User: The target is a CinA family protein from Proteocatella.

Target sequence: MENANIKIVEMLKKRGMTLAIAESLTGGLVSSAICGVPGASEVLLEGVVSYTDESKITRLGVRRETLEIHTSVSSQTAAEMAEGVRKNLGADIGISTTGVAGPGEADENGNPRGLVYVGLSSGNETSVSRHMFDGTRNAIREQAKDICLERLYEILYEKERKNND

Starting minibinder: MKTSFEKEAEKLIEKFAKYVEKNPLNLDEAFEIQAEFGDEFYRELKAAGLEVEQVSVELRRRKDEEGKYSLKVTVRFRDKDGNEVEVEIEQ

The predicted pose of the binder on its target:
Amino acid sequence: MENANIKIVEMLKKRGMTLAIAESLTGGLVSSAICGVPGASEVLLEGVVSYTDESKITRLGVRRETLEIHTSVSSQTAAEMAEGVRKNLGADIGISTTGVAGPGEADENGNPRGLVYVGLSSGNETSVSRHMFDGTRNAIREQAKDICLERLYEILYEKERKNND
Amino acid sequence: MKTSFEKEAEKLIEKFAKYVEKNPLNLDEAFEIQAEFGDEFYRELKAAGLEVEQVSVELRRRKDEEGKYSLKVTVRFRDKDGNEVEVEIEQ
């Protein structure tokens, strides 16, 4: 979606809503896309790059048991990352992503390259989408960023549509 | 008129929907099945020679006022030509 980041910031500002972002494989690409929009400081409360299991635990409140049972690349971890980053500063929406970018065919836990989860927490709902992407390491990171922006746009568009009779 | 992609994707979705309808899922089971079916769907579409761009299995969980969870599952297939099949299953 072209200019999704601009539309996301505009929708958040219009509704008086705030956003928090938790990233792993994307390394800040999602936060950077949002920060690149003038006015982003009004809506983005924080972006966290939780690149290690300990960072996910200490910064996002991901449960150690979740990481041990399901690994950092899982629906359960993505859900907890999104809920955790949202809770940290009381954002209205929390979004997360975790996955395997490569260059190897899999991580040390056997999760294949290109496997990406996106978690999203808003209102009384948490969702997790699971994706399999092809490509080089950076192509996968870019695709993960694009899906995060798409998911943000979709949930904001749904909220706007419901409020516009 | 349906493409080969749409026909194959719909067959896979129907199999998944029947399974979910017969087997009410708790959250942990839903996450496990998300991974298993996501992987199976991707492999089967690729094996059929289809140019798959994306297979997405989304779980939405919602907590009601009494603290009880409900689940909604959305499955989406997209090919490189932009053809898309999407089905939503609620429990």

None of these binders has been made or tested, so all structures and binding effects are predictions. What does Glu58His do to the binder?

Reply: It is predicted to weaken binding. Glu58, on the binder's first strand, forms a salt bridge with target Arg151, hydrogen-bonds to Ser127 and touches Ser129. Histidine lacks the negative charge, which may be the cost, but the variant cannot be placed reliably on the target. The starting design remains the running best.

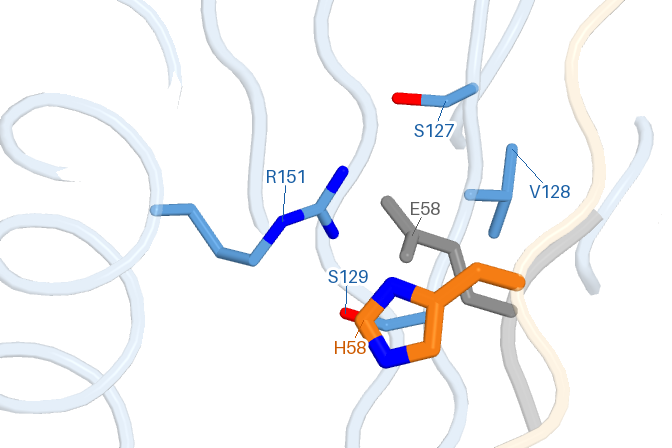
Glu58His near target Ser127, Ser129 and Arg151, with the old side chain gray, the new one orange and target residues blue. Only one of the repeated predictions is pictured each time, with dashes for its possible hydrogen bonds; the discussion ignores those that don't recur across predictions.

User: What about Val57Ala + Arg62Tyr?

Reply: That is a large predicted loss. In the running best, binder Val57 pairs its backbone with target Arg130, and binder Arg62, further along the strand, rests against target Asn124. The variant has no dependable modelled complex, and neither mutation can be blamed alone.

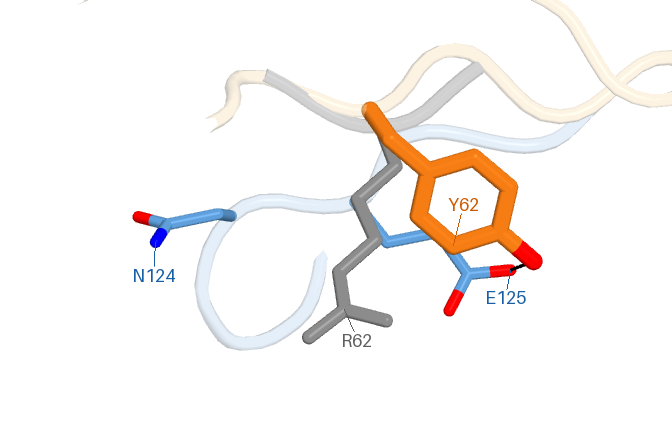
Arg62Tyr beside target Asn124 and Glu125.

User: How does Ala35Leu + Arg76Ile fare?

Reply: It underperforms badly in silico. Ala35, on the binder's second helix, touches target Arg130, while Arg76, on its second strand, forms a salt bridge with target Glu154. Leucine adds nonpolar bulk and isoleucine removes a charge. Either could matter, but the new contacts are too uncertain to tell.

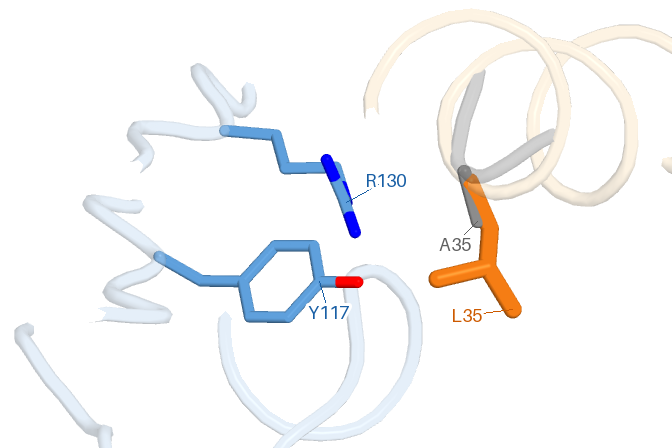
Ala35Leu with target Tyr117 and Arg130.

User: And Ala35Lys + Glu53Gln?

Reply: This pair is predicted to strengthen binding and becomes the running best. Binder Lys35 touches target Arg130, as alanine did. On the first strand, Glu53 only grazed target Met132, whereas Gln53 makes a backbone hydrogen bond with target Asp134. Binder Val55 now pairs with target Met132, and binder Gln54 and Ser56 settle against target Phe133 and His131, although the Arg76 salt bridge goes. Removing a negative charge near Asp134 may let the strand pairing extend, but neither mutation is tried alone.

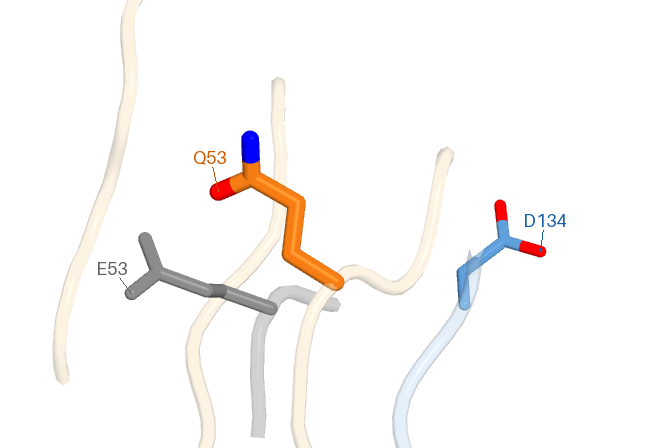
Glu53Gln next to target Asp134.

User: With those two carried forward, what does Phe31Arg do?

Reply: Predicted binding is about unchanged, so the running best stands. Phe31, on the binder's second helix, lies against target Ser75, Gln76 and Val128. Arginine keeps only the Ser75 contact and hydrogen-bonds there, while binder Gln34 loses its own bond to that serine. The changes may roughly cancel.

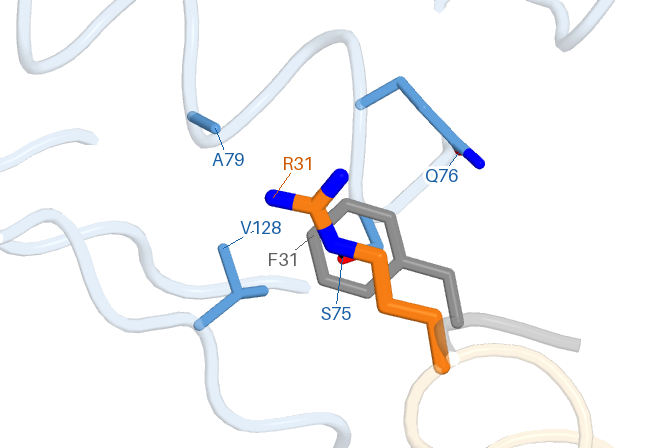
Phe31Arg among target Ser75, Gln76, Ala79 and Val128.

User: What happens with Val55Trp?

Reply: Binding is predicted to weaken sharply. Tryptophan touches target Met132, but valine's backbone hydrogen bond to that residue disappears. So do the bonds from binder Gln53 to target Asp134 and from binder Ser56 to target His131. The bulky ring probably pries this stretch of the paired strands apart.

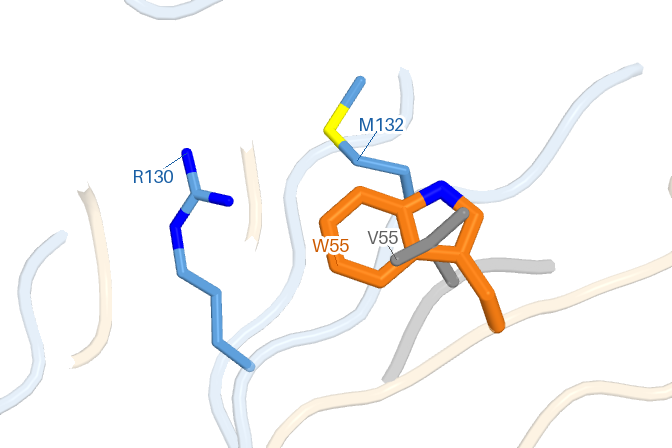
Val55Trp by target Arg130 and Met132.

User: How about Ser56Asp + Arg62Phe?

Reply: The variant underperforms the running best in silico. Binder Asp56 keeps serine's hydrogen bond to target His131. Binder Phe62 still touches target Glu125 but cannot form arginine's salt bridge with it. Elsewhere, binder Gln53 loses its backbone bond to target Asp134, and binder Arg76 replaces Lys72 as the partner of target Glu154. The lost bonds are plausible causes, though each mutation's share is unknown.

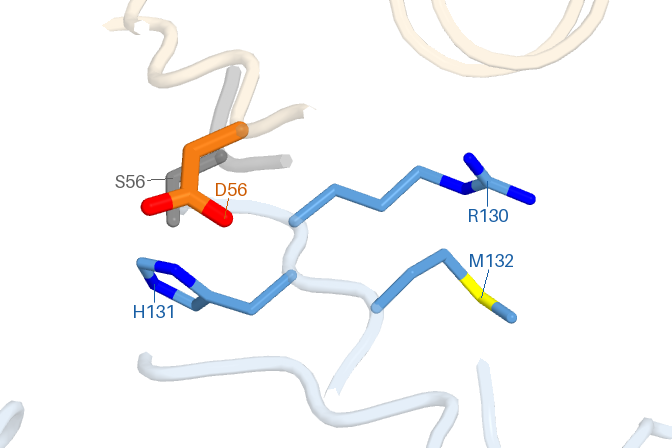
Ser56Asp alongside target Arg130, His131 and Met132.

User: What does Leu59Gln do?

Reply: It is essentially neutral in silico and is not carried forward. Binder residue 59 keeps its backbone pairing with target Val128, and glutamine adds contact with that valine and another hydrogen bond to its backbone. The cost of taking a polar amide out of water may offset those additions.

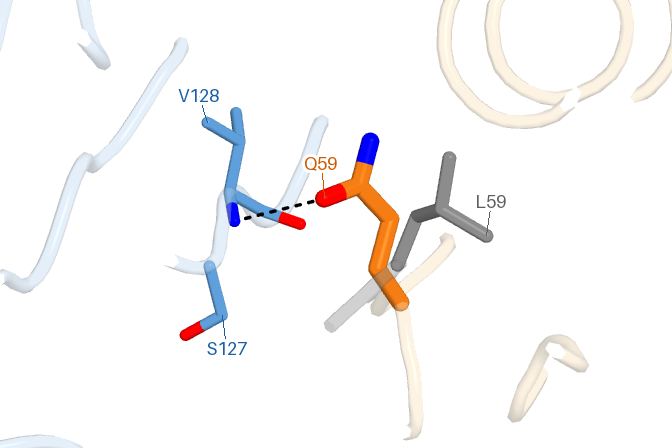
Leu59Gln with target Ser127 and Val128.

User: And Leu59His, at the same position?

Reply: Here the predicted loss is large. No trustworthy complex emerges, so the fate of the backbone bond to target Val128 is unknown. Since glutamine is tolerated, polarity alone is an unlikely cause, and histidine's rigid ring may simply fit poorly.

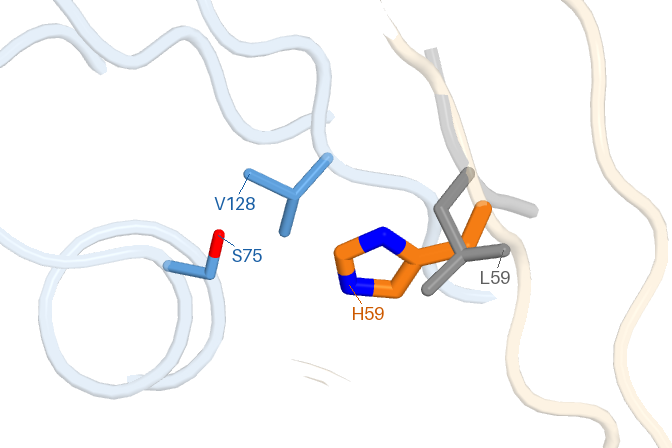
Leu59His near target Ser75 and Val128.

User: What comes of Gln34Asp + Tyr42Phe?

Reply: It is predicted to weaken binding greatly. From the binder's second helix, Gln34 hydrogen-bonds to target Ser75 and the backbone of Val128 and leans on Arg130, while binder Tyr42 touches target Met132. Aspartate is shorter and lacks glutamine's hydrogen-bond donor, and phenylalanine drops a hydroxyl. Losing the glutamine's bonds is one possible explanation, but the mutations come together and the variant's placement is uncertain.

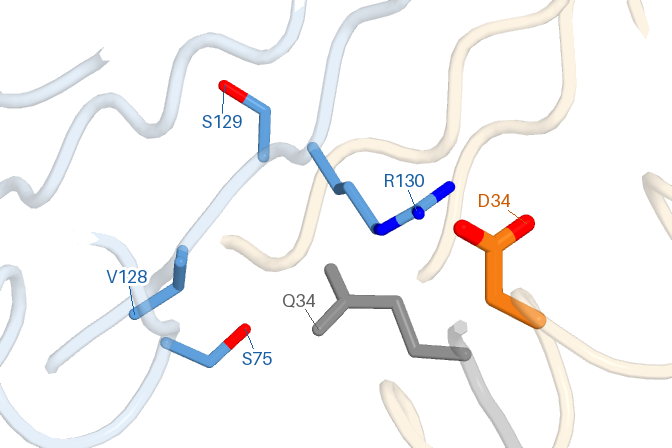
Gln34Asp, laid onto the earlier design's pose, with target Ser75, Val128 and Arg130.

User: How does Val57Asn compare?

Reply: It underperforms in silico. The backbone bond to target Arg130 survives, and binder Glu58 even gains a hydrogen bond to target Ser127, so the contacts do not explain the result. Valine generally favors a strand more than asparagine does, which may matter here.

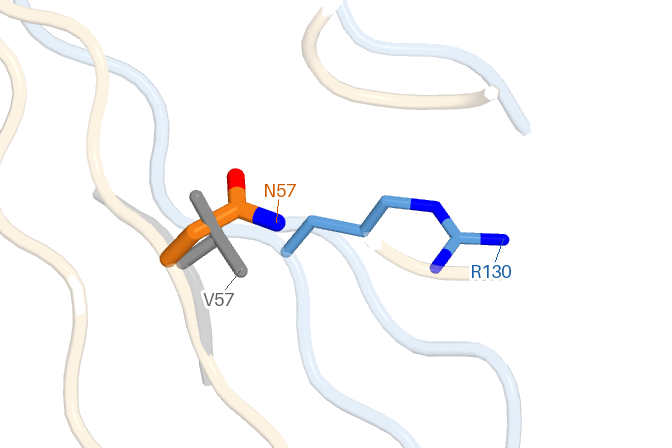
Val57Asn beside target Arg130.

User: What about Ser56Gln?

Reply: That gives a predicted loss. Glutamine still touches target His131 but lacks serine's hydrogen bond to it, and the backbone bond between binder Gln53 and target Asp134 goes. New hydrogen bonds from binder Tyr42 to Asp134 and binder Gln54 to His131 apparently do not compensate. Both variants that replace Ser56 lose the Gln53 pairing, suggesting that a small, neutral side chain fits best.

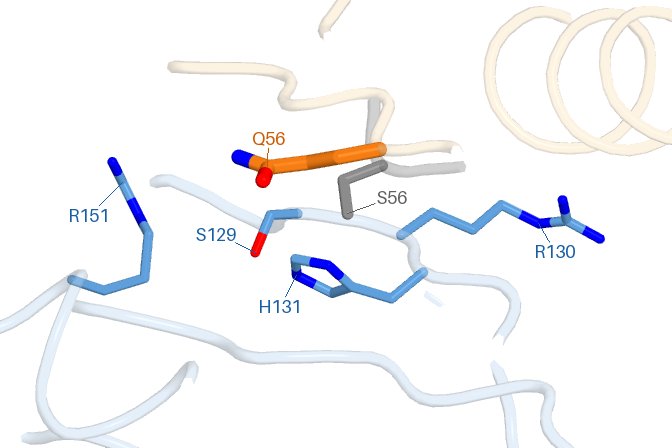
Ser56Gln with target Ser129, Arg130, His131 and Arg151.

User: What is the effect of Glu58Lys?

Reply: Binding is predicted to weaken. Lysine still lies against target Ser129 and Arg151, but it puts a positive charge beside that arginine where glutamate made a salt bridge. Binder Arg76 gains bridges to target Glu150 and Glu154, while binder Lys72 loses its bridge to Glu154. Together with Glu58His, this suggests a preference for negative charge here, even with Glu154 nearby.

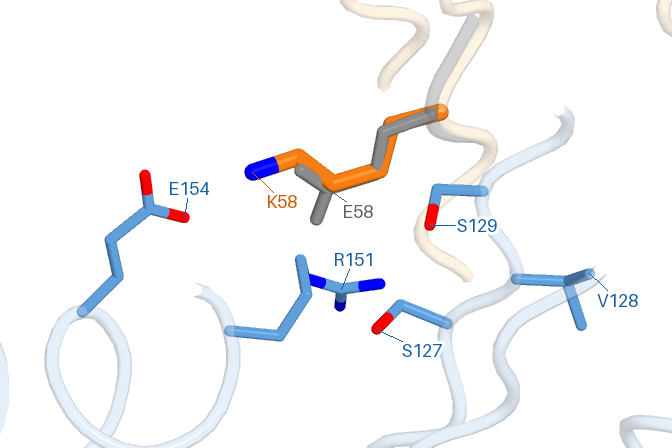
Glu58Lys near target Ser129, Arg151 and Glu154.

User: And Gln54Met?

Reply: It outperforms the running best by a wide margin in silico and takes its place. Like glutamine, binder Met54 rests against target Phe133, but a flexible, nonpolar side chain probably suits that aromatic ring much better. Salt bridges also shift: binder Arg76 and Lys80 pair with target Glu150 and Asp134 respectively, and binder Lys72 lets go of target Glu154.

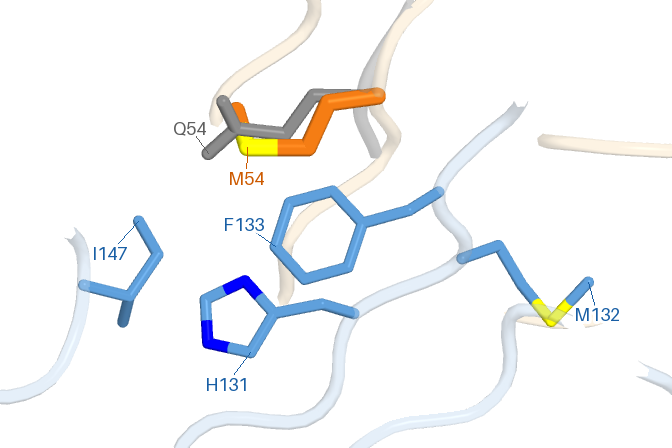
Gln54Met among target His131, Met132, Phe133 and Ile147.

User: With Met54 carried forward, what does Phe31Met do?

Reply: It brings a predicted gain and becomes the running best. Methionine keeps the contacts with target Ser75 and Gln76 and gives up the one with Val128. Binder Leu27 now touches target Thr126, and binder Arg62 settles against target Glu125. A slimmer nonpolar side chain may let the helix seat more comfortably.

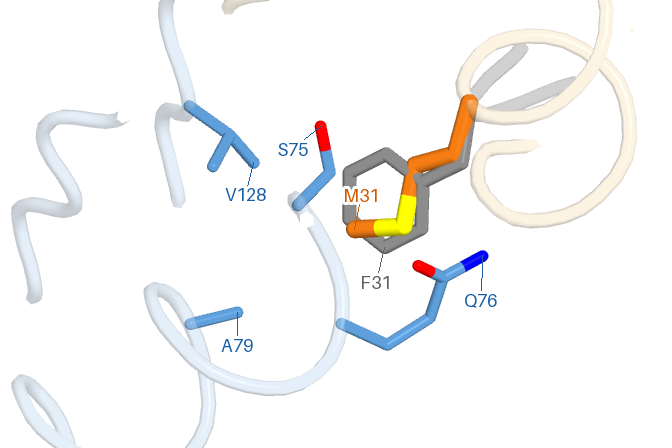
Phe31Met with target Ser75, Gln76, Ala79 and Val128.

User: Which design is best overall?

Reply: The one carrying Phe31Met + Ala35Lys + Glu53Gln + Gln54Met. It far outperforms the starting design in silico, and its interface is predicted with confidence.

Final sequence: MKTSFEKEAEKLIEKFAKYVEKNPLNLDEAMEIQKEFGDEFYRELKAAGLEVQMVSVELRRRKDEEGKYSLKVTVRFRDKDGNEVEVEIEQ

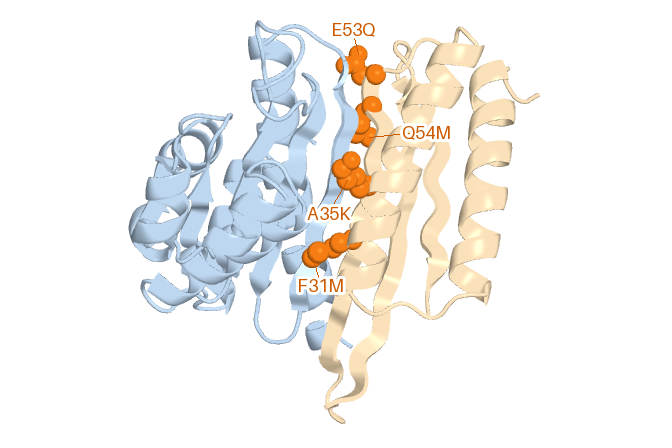
The whole final complex, with the target pale blue, the binder pale orange and the side chains that differ from the start as orange spheres.

User: What does this target want from a binder?

Reply: The predictions favor a strand running along target residues 124 to 134, held by backbone hydrogen bonds from binder positions 53, 55, 57, 59, 61 and 63. Side chains matter even there: valine is preferred at 55 and 57, leucine or glutamine works at 59, and glutamine at 53 is favored in company with lysine at 35. Between these, they favor methionine at 54 against target Phe133, serine at 56 for target His131, and glutamate at 58 for target Arg151. The best design also keeps arginines at 60 and 62 opposite target Glu125.

On the binder's helix, they favor methionine at 31 against target Ser75 and Gln76. Binder Gln34 supplies hydrogen bonds, Asp39 a salt bridge to target Arg130, and Tyr42 contact with target Met132, though none is varied alone.

They argue against tryptophan at 55, glutamine at 56, asparagine at 57, histidine at 59 and removing the negative charge at 58. Extra hydrogen bonds do not guarantee a predicted gain, and the variants seen to shorten the strand pairing all underperform in silico.